Researcher: Which surface of this DUF7674 domain-containing protein from Streptomyces does the nanobody cover?

Target sequence: MSTPTWWSELLGASQVLAESDREEVREWRNKPDGEDLVVPTERDEDDVPPLTARLGLLAGAFCKNVPAMPSEERRRVLGVLERIMATESHEDRTAVGTGFLEPLLMAWDEGFDLRLIWGELGRESRSFCLALNEFWGVESPDWMRGE

Starting nanobody sequence: QVQLVESGGGPVEAGGSLRLSCAASGRTDYIHFMAWFRQAPGKEREFLSVLALTSNRQSIADSVKGRFTMSRDPAKITVYLQMNGLKPEDTAVYYCAAQEFGFFDPTNPEENFADWGQGTQVTVSS

The two are predicted to dock like this:
Amino acid sequence: MSTPTWWSELLGASQVLAESDREEVREWRNKPDGEDLVVPTERDEDDVPPLTARLGLLAGAFCKNVPAMPSEERRRVLGVLERIMATESHEDRTAVGTGFLEPLLMAWDEGFDLRLIWGELGRESRSFCLALNEFWGVESPDWMRGE
Amino acid sequence: QVQLVESGGGPVEAGGSLRLSCAASGRTDYIHFMAWFRQAPGKEREFLSVLALTSNRQSIADSVKGRFTMSRDPAKITVYLQMNGLKPEDTAVYYCAAQEFGFFDPTNPEENFADWGQGTQVTVSS
């Protein structure tokens, strides 16, 4: 999947995420295969990691930075995710769900305090997370199920 | 290049048990998910279980929940399928599958997997 039209919207929600993605793209482009003389590509914007890998790295950066992130920035990020989950194509919903939301749940397994942001996730994002927990056989705690 | 080799299949009487193994070799550093599927004669391939090697998450299909258990050897890229209470309808070729990269799309489980073993036959007599 090439870079979707909503990518700049997501990166625009958070300078921390934008910087993280820029660094990942830089590292991707500099991976050597004995290439001191790299043949110029006609489409540098297409020389990027796979979409779900980029989303997963953004989810990691988000979780790492949540404790210090201003609440408005946090809500902007989660709001963009919800807009995509609610209004974009099935392919885009699946990319965000499996590329960002699933890594968010896996960070929770490893100690990220998901309660910090759960109430700020939108209804479609929360529904997807609950469905993932059911698929993986993880019991969703009461605070995920209700208010 | 990842190679998957299943073992542990064979004939078994109804009510019996088998433990299947799947060993991964080659470039295994990027394997994030491993799964078991089966295919009975004349039927489509059926998802049985998946284990996320990067976390503690696993999922077992409802059709075998309570009878089959997936597990792994943490020291190597090997997964197991413990099958208890076997029935004649469990007769099938059992396949191991592996997926690289960090996500799993549960809506079409089979489509996630690029690497497959050759399969091991399980035959349950009545």
């Amino acid at each position: 999947m090439s870079t979707p039209t909503w990518w700049s919207e997501l990166l625009g929600a958070s300078q921390v995420l934008a910087e993280s993605d820029r660094e990942e793209v830089r590292e991707w482009r500099n991976k050597p295969d004995g290439e001191d003389l790299v043949v110029p590509t006609e489409r540098d914007e297409d020389d990027v990691p796979p979409l779900t890998a980029r989303l997963g790295l953004l989810a990691g950066a988000f979780c790492k930075n949540v404790p210090a992130m201003p609440s408005e920035e946090r809500r902007r990020v989660l709001g963009v995710l919800e807009r995509i989950m609610a209004t974009e194509s099935h392919e885009d919903r699946t990319a965000v769900g499996t590329g960002f939301l699933e890594p968010l749940l896996m960070a929770w397994d490893e100690g990220f305090d998901l309660r910090l942001i759960w109430g700020e996730l939108g209804r479609e994002s929360r529904s997807f997370c609950l469905a993932l927990n059911e698929f993986w056989g993880v019991e969703s705690p009461d605070w995920m199920r209700g208010e | 290049q990842v190679q998957l080799v299943e073992s542990g299949g064979g004939p078994v009487e109804a009510g019996g048990s088998l433990r299947l193994s799947c060993a991964a070799s080659g470039r295994t550093d990027y394997i994030h998910f491993m799964a078991w599927f089966r295919q009975a004669p004349g039927k489509e391939r059926e998802f049985l279980s998946v284990l996320a090697l990067t976390s503690n998450r696993q999922s077992i299909a409802d059709s075998v929940k309570g009878r089959f258990t997936m597990s792994r050897d943490p020291a190597k890229i090997t997964v197991y399928l413990q099958m208890n209470g076997l029935k004649p309808e469990d007769t099938a070729v059992y396949y191991c599958a592996a997926q690289e990269f960090g996500f799993f799309d549960p809506t079409n489980p089979e489509e996630n997997f690029a690497d497959w073993g050759q399969g091991t036959q399980v035959t349950v007599s009545s």

Modeller: A mostly helical face, including target Thr52, Thr98, Met106, Asp109, Phe135 and Trp136. Numbering runs sequentially along each chain, without an antibody scheme. All structures and outcomes here are computed, and no affinity is measured.

Researcher: The first mutant changes binder Pro106 to Ile in CDR3, where proline rests on target Phe135. What happens?

Modeller: It is predicted to bind far better and becomes the best design so far. The pose shifts, and isoleucine reaches target Ala131 and Leu132 as well as Phe135, probably covering this nonpolar patch more fully.

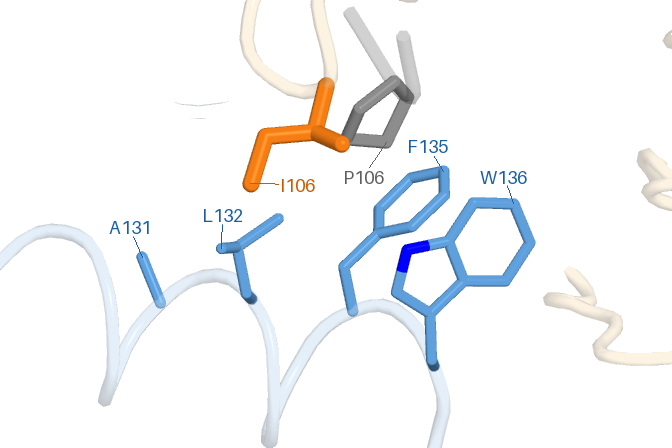
Binder Pro106 to Ile, with the old side chain gray, the new one orange, and target Ala131, Leu132, Phe135 and Trp136 blue. Throughout, dashed lines are the polar contacts of just the one model drawn; the discussion ignores those that don't recur across predictions.

Researcher: On that design, what about Gly102 to Ser with Phe104 to Tyr? In CDR3, the glycine grazes target Thr52 and the phenylalanine lies against target Phe135.

Modeller: The pair ranks far worse. No reliable pose emerges, and the two edits' effects cannot be separated here.

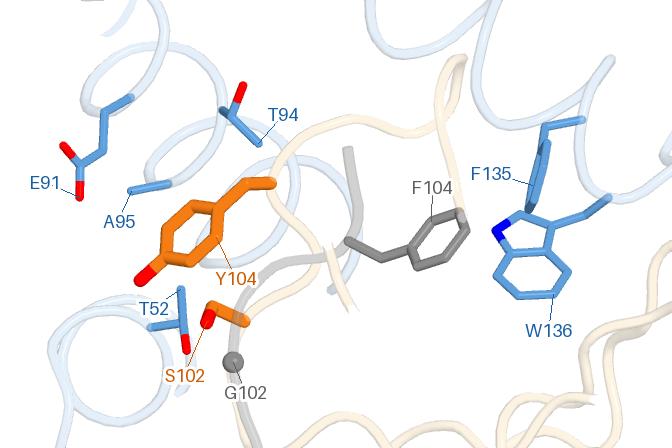
Binder Gly102 to Ser and Phe104 to Tyr, with target Thr52 and Phe135.

Researcher: And Phe104 to Tyr alone, at that same contact with target Phe135?

Modeller: That is predicted to weaken binding greatly, again leaving the pose uncertain. Tyrosine adds only a hydroxyl, so the site may lack room or a partner for it.

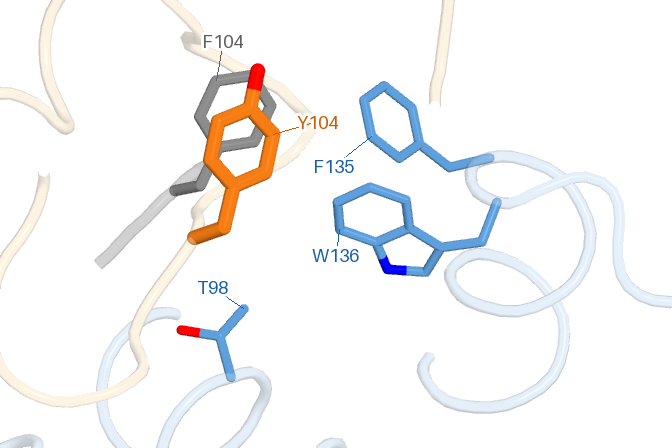
Binder Phe104 to Tyr, with target Thr98, Phe135 and Trp136.

Researcher: Binder Phe103 in CDR3 touches target Met1, Leu51, Thr52, Leu55, Ala95, Thr98 and Gly99. How does Phe103 to Asn fare?

Modeller: The calculation strongly disfavors it. In a shifted pose, asparagine meets only target Thr94 and Ala95, hydrogen bonding to the latter's backbone. That bond apparently cannot replace the ring's broad packing.

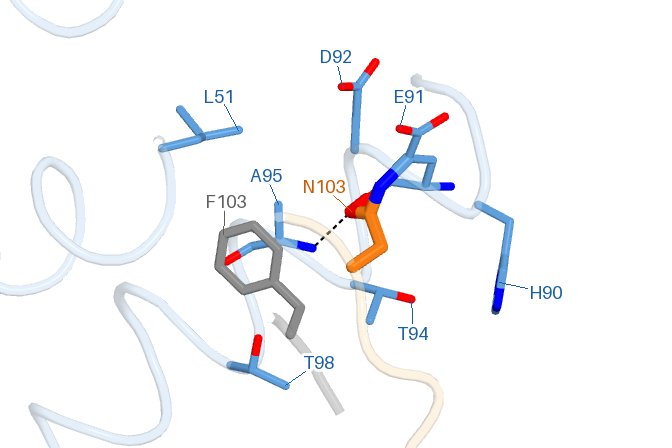
Binder Phe103 to Asn, with target Leu51, Thr94, Ala95 and Thr98.

Researcher: Suppose Phe103 to Asn and Phe104 to Tyr come together, altering the rings on target Thr52 and Phe135?

Modeller: By the model, this mutant is far less likely to bind. It has no dependable pose, consistent with each edit's poor showing alone.

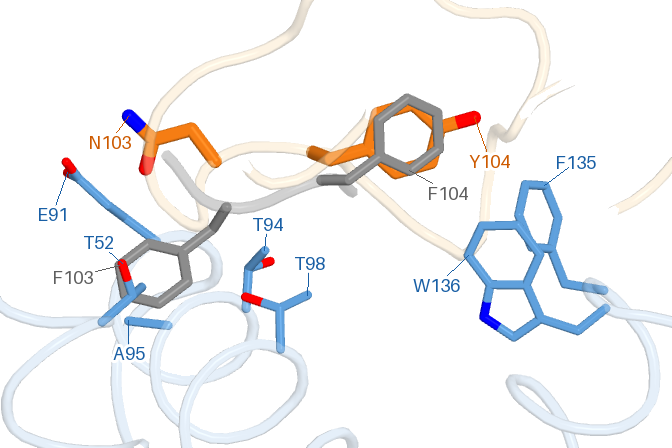
Binder Phe103 to Asn and Phe104 to Tyr, with target Thr52, Ala95 and Phe135.

Researcher: What about Ile106 to Thr, where the binder covers target Ala131, Leu132 and Phe135?

Modeller: It ranks far worse, and the model cannot place it confidently. Threonine branches like isoleucine but is smaller and polar, probably a poor match for this greasy patch.

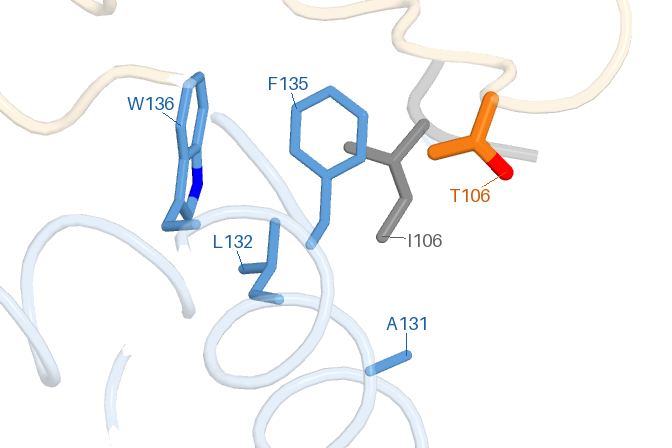
Binder Ile106 to Thr, with target Ala131, Leu132 and Phe135.

Researcher: Next is His32 to Phe with Phe104 to Tyr. The CDR1 histidine has no stable target contact, while binder Phe104 sits on target Phe135.

Modeller: Binding is predicted to weaken sharply, with no trustworthy pose. The tyrosine alone could account for that, so little is learned about position 32.

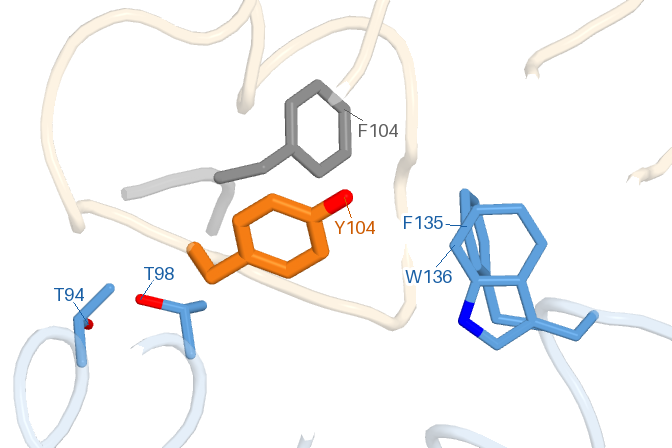
Binder Phe104 to Tyr, with target Thr94, Thr98 and Phe135.

Researcher: And Gln58 to Lys with Phe104 to Tyr? The CDR2 glutamine brushes target Phe135 and Trp136, and the phenylalanine contacts Phe135.

Modeller: This pair is heavily disfavored by the calculation. Lysine grazes target Trp136, while tyrosine touches target Phe135 and Thr98 and makes a backbone hydrogen bond with Thr98. Binder Arg57 loses a salt bridge to target Glu102, but the tyrosine remains the likelier cause, given its effect alone.

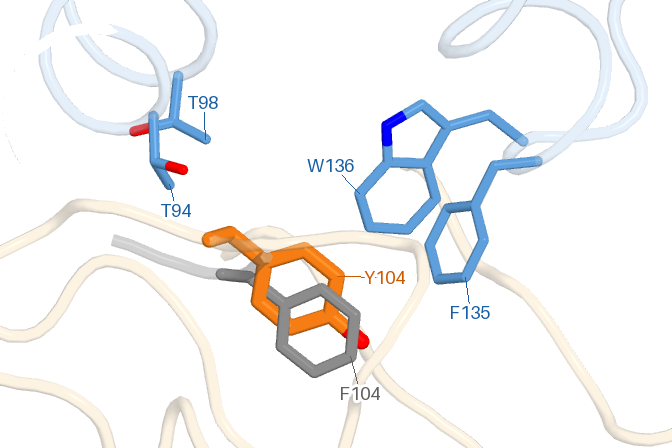
Binder Phe104 to Tyr, with target Thr98, Phe135 and Trp136.

Researcher: How about Phe101 to Glu with Gly102 to Ser? These CDR3 residues rest on target Pro50 and skim target Thr52, respectively.

Modeller: The mutant is predicted to bind worse. Neither new residue holds a target contact. Losing the ring against proline may matter, though serine could contribute too.

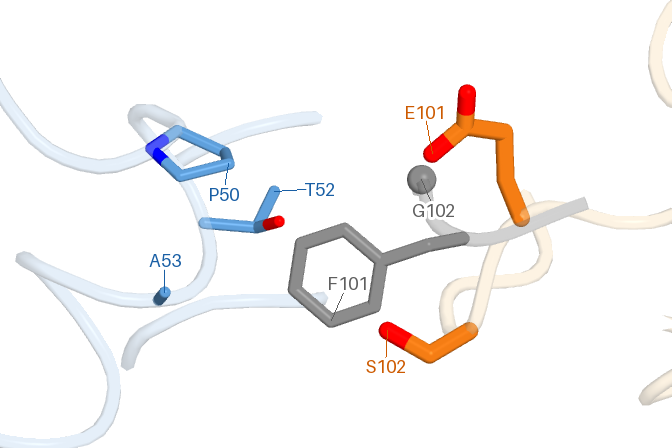
Binder Phe101 to Glu and Gly102 to Ser, with target Pro50, Thr52 and Ala53.

Researcher: In CDR1, Asp29 has no lasting target contact and Phe33 leans on target Trp136. What do Asp29 to Lys and Phe33 to Tyr do?

Modeller: Together they are predicted to strengthen binding, and both carry forward in the new best design so far. Lysine forms a salt bridge with target Glu35, tyrosine stays on Trp136, and binder Gly102 gains a backbone hydrogen bond to target Thr98. The charge reversal plausibly helps, but neither edit is isolated.

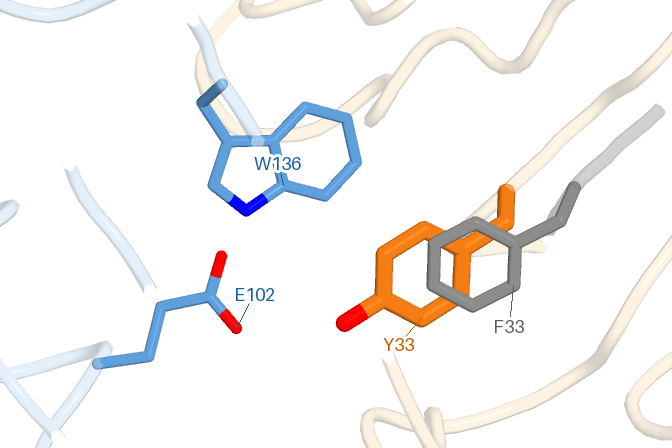
Binder Phe33 to Tyr, with target Glu102 and Trp136.

Researcher: Binder Phe103 now contacts target Thr52, Glu91, Thr94 and Ala95, with a backbone hydrogen bond to Thr52. What about Phe103 to Leu?

Modeller: It ranks far worse. Leucine keeps only the packing on Thr52 and Ala95, and binder Phe104 loses a backbone hydrogen bond to target Thr98. The site seems to need a broad ring, beyond simple hydrophobicity.

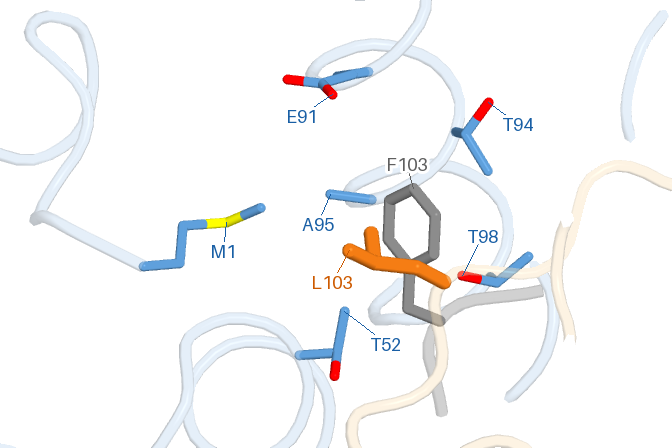
Binder Phe103 to Leu, with target Thr52, Glu91, Thr94 and Ala95.

Researcher: And Val50 to Met with Ser59 to Leu in CDR2? Both old residues touch target Phe135 and Trp136, and serine hydrogen bonds to Phe135's backbone.

Modeller: The model makes this mutant less likely to bind. Both replacements still touch those rings, but the hydrogen bond disappears and the pose moves. Added bulk or the lost hydroxyl could be responsible.

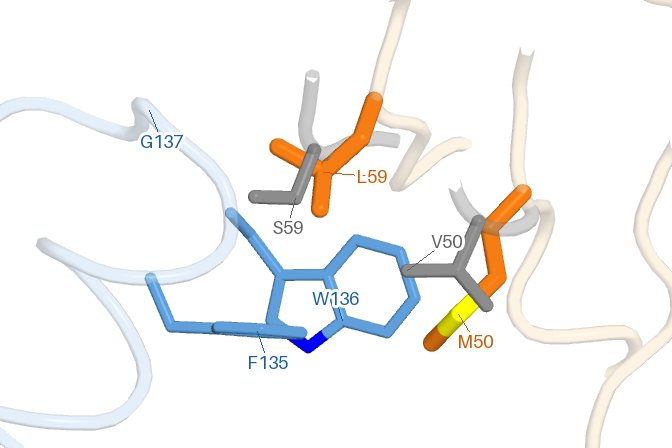
Binder Val50 to Met and Ser59 to Leu, with target Phe135 and Trp136.

Researcher: What of Tyr30 to Leu with Tyr33 to Leu? These CDR1 rings lie against target Leu37 and Trp136, respectively.

Modeller: The pair is predicted to bind much worse. No convincing pose remains. Either ring may supply packing that leucine cannot.

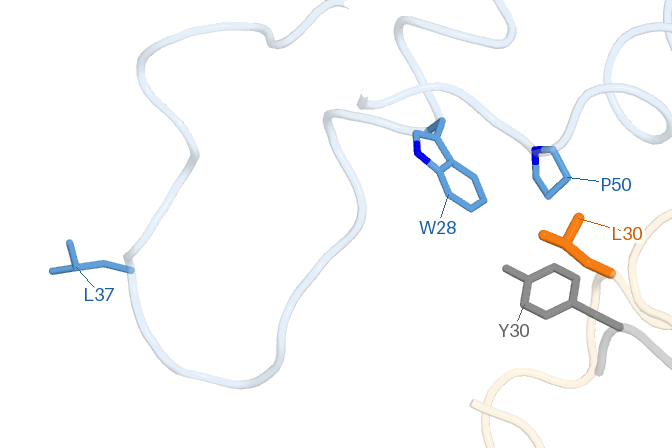
Binder Tyr30 to Leu, with target Trp28, Leu37 and Pro50.

Researcher: Consider Gln58 to Lys with Ile106 to Leu. Glutamine lightly touches target Phe135 and Trp136, and isoleucine spans target Ala131, Leu132 and Phe135.

Modeller: The calculation disfavors this by a wide margin. The pose shifts, leucine retains only Phe135, and lysine skims Trp136. Isoleucine's branching may fit better, although the lysine clouds that inference.

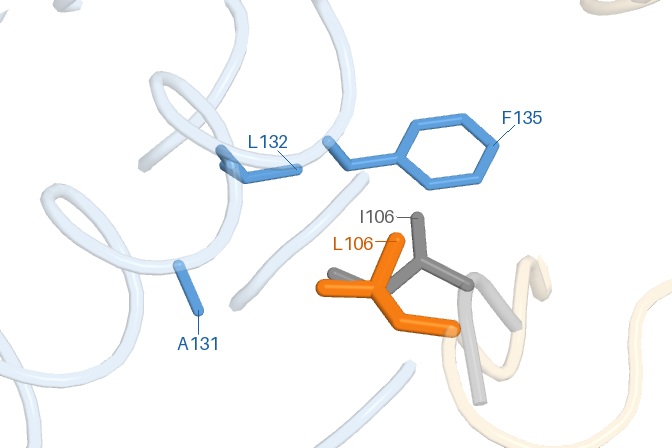
Binder Ile106 to Leu, with target Ala131, Leu132 and Phe135.

Researcher: How do Phe101 to Tyr and Phe103 to Pro fare? The former ring covers target Leu37 and Pro50, the latter target Thr52, Glu91, Thr94 and Ala95.

Modeller: They are predicted to weaken binding substantially. Tyrosine loses Leu37, while proline loses Glu91 and the backbone hydrogen bond to Thr52. Proline lacks an amide hydrogen and may distort the loop, but either edit could contribute.

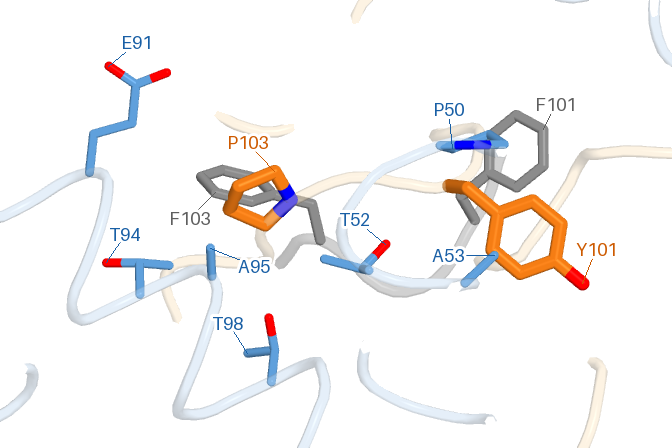
Binder Phe101 to Tyr and Phe103 to Pro, with target Pro50, Thr52 and Glu91.

Researcher: Binder Asp105 in CDR3 hydrogen bonds to target His90. What does Asp105 to Gly do?

Modeller: It ranks far worse. Glycine makes no consistent contact, the pose shifts, and binder Phe103 leaves target Thr52, Glu91 and Thr94. Aspartate probably helps hold the loop in position.

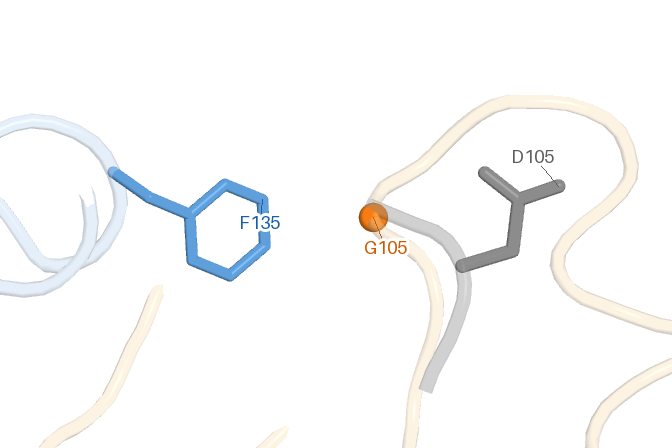
Binder Asp105 to Gly, with target Phe135 and the old binder laid onto the new pose.

Researcher: And Lys29 to Gly with Phe103 to Ile? Lysine pairs with target Glu35, and the ring sits on target Thr52, Glu91, Thr94 and Ala95.

Modeller: That mutant is much less likely to bind, by the model. The salt bridge vanishes, and isoleucine loses Glu91 and the backbone hydrogen bond to Thr52. Both losses may count.

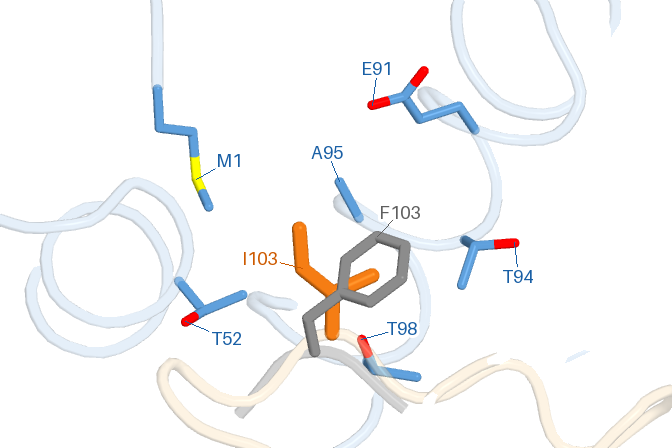
Binder Lys29 to Gly is omitted from this view of Phe103 to Ile, with target Thr52, Glu91 and Ala95.

Researcher: What about Gly102 to Met, where the binder's backbone hydrogen bonds to target Thr52 and Thr98?

Modeller: It is predicted to bind far worse. Both bonds persist and methionine adds contact with target Pro103, so the contacts don't explain the result. Perhaps the loop needs glycine's flexibility.

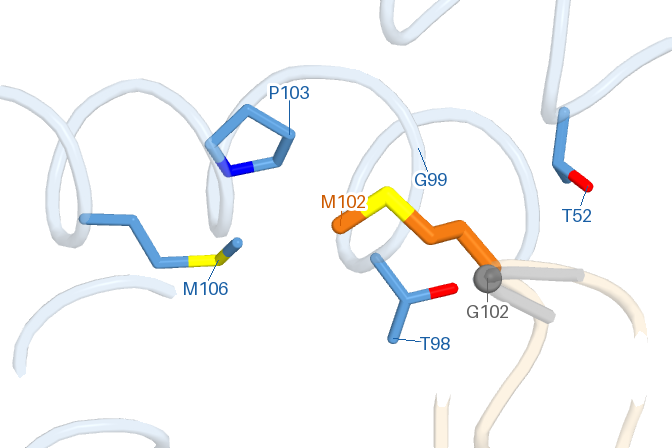
Binder Gly102 to Met, with target Thr52, Thr98 and Pro103.

Researcher: Which design comes out best overall?

Modeller: The one carrying Pro106 to Ile, Asp29 to Lys and Phe33 to Tyr. It ranks far better than the start, with a confidently predicted interface.

Final sequence: QVQLVESGGGPVEAGGSLRLSCAASGRTKYIHYMAWFRQAPGKEREFLSVLALTSNRQSIADSVKGRFTMSRDPAKITVYLQMNGLKPEDTAVYYCAAQEFGFFDITNPEENFADWGQGTQVTVSS

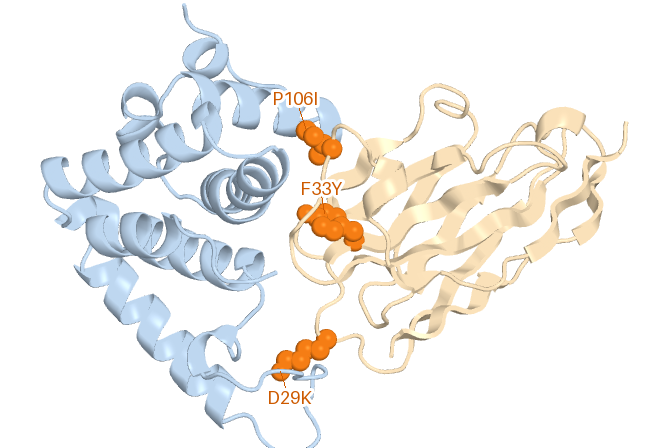
The final complex, with the target pale blue, the binder pale orange and the changed side chains as orange spheres.

Researcher: So what does this target want from a binder?

Modeller: The predictions favor a closely fitted CDR3: isoleucine at 106 on target Ala131, Leu132 and Phe135, phenylalanine at 104 on Phe135, and phenylalanine at 103 across target Thr52, Glu91, Thr94 and Ala95. They also favor glycine at 102 and aspartate at 105, facing target His90.

Evidence from paired edits is less certain. It supports binder Lys29 opposite target Glu35, rings at binder positions 30, 33 and 101, and compact binder Val50 and Ser59 against target Phe135 and Trp136. The predictions argue against smaller side chains at 103, a hydroxyl at 104 or 106, bulk at 102, and removing the side chain at 105.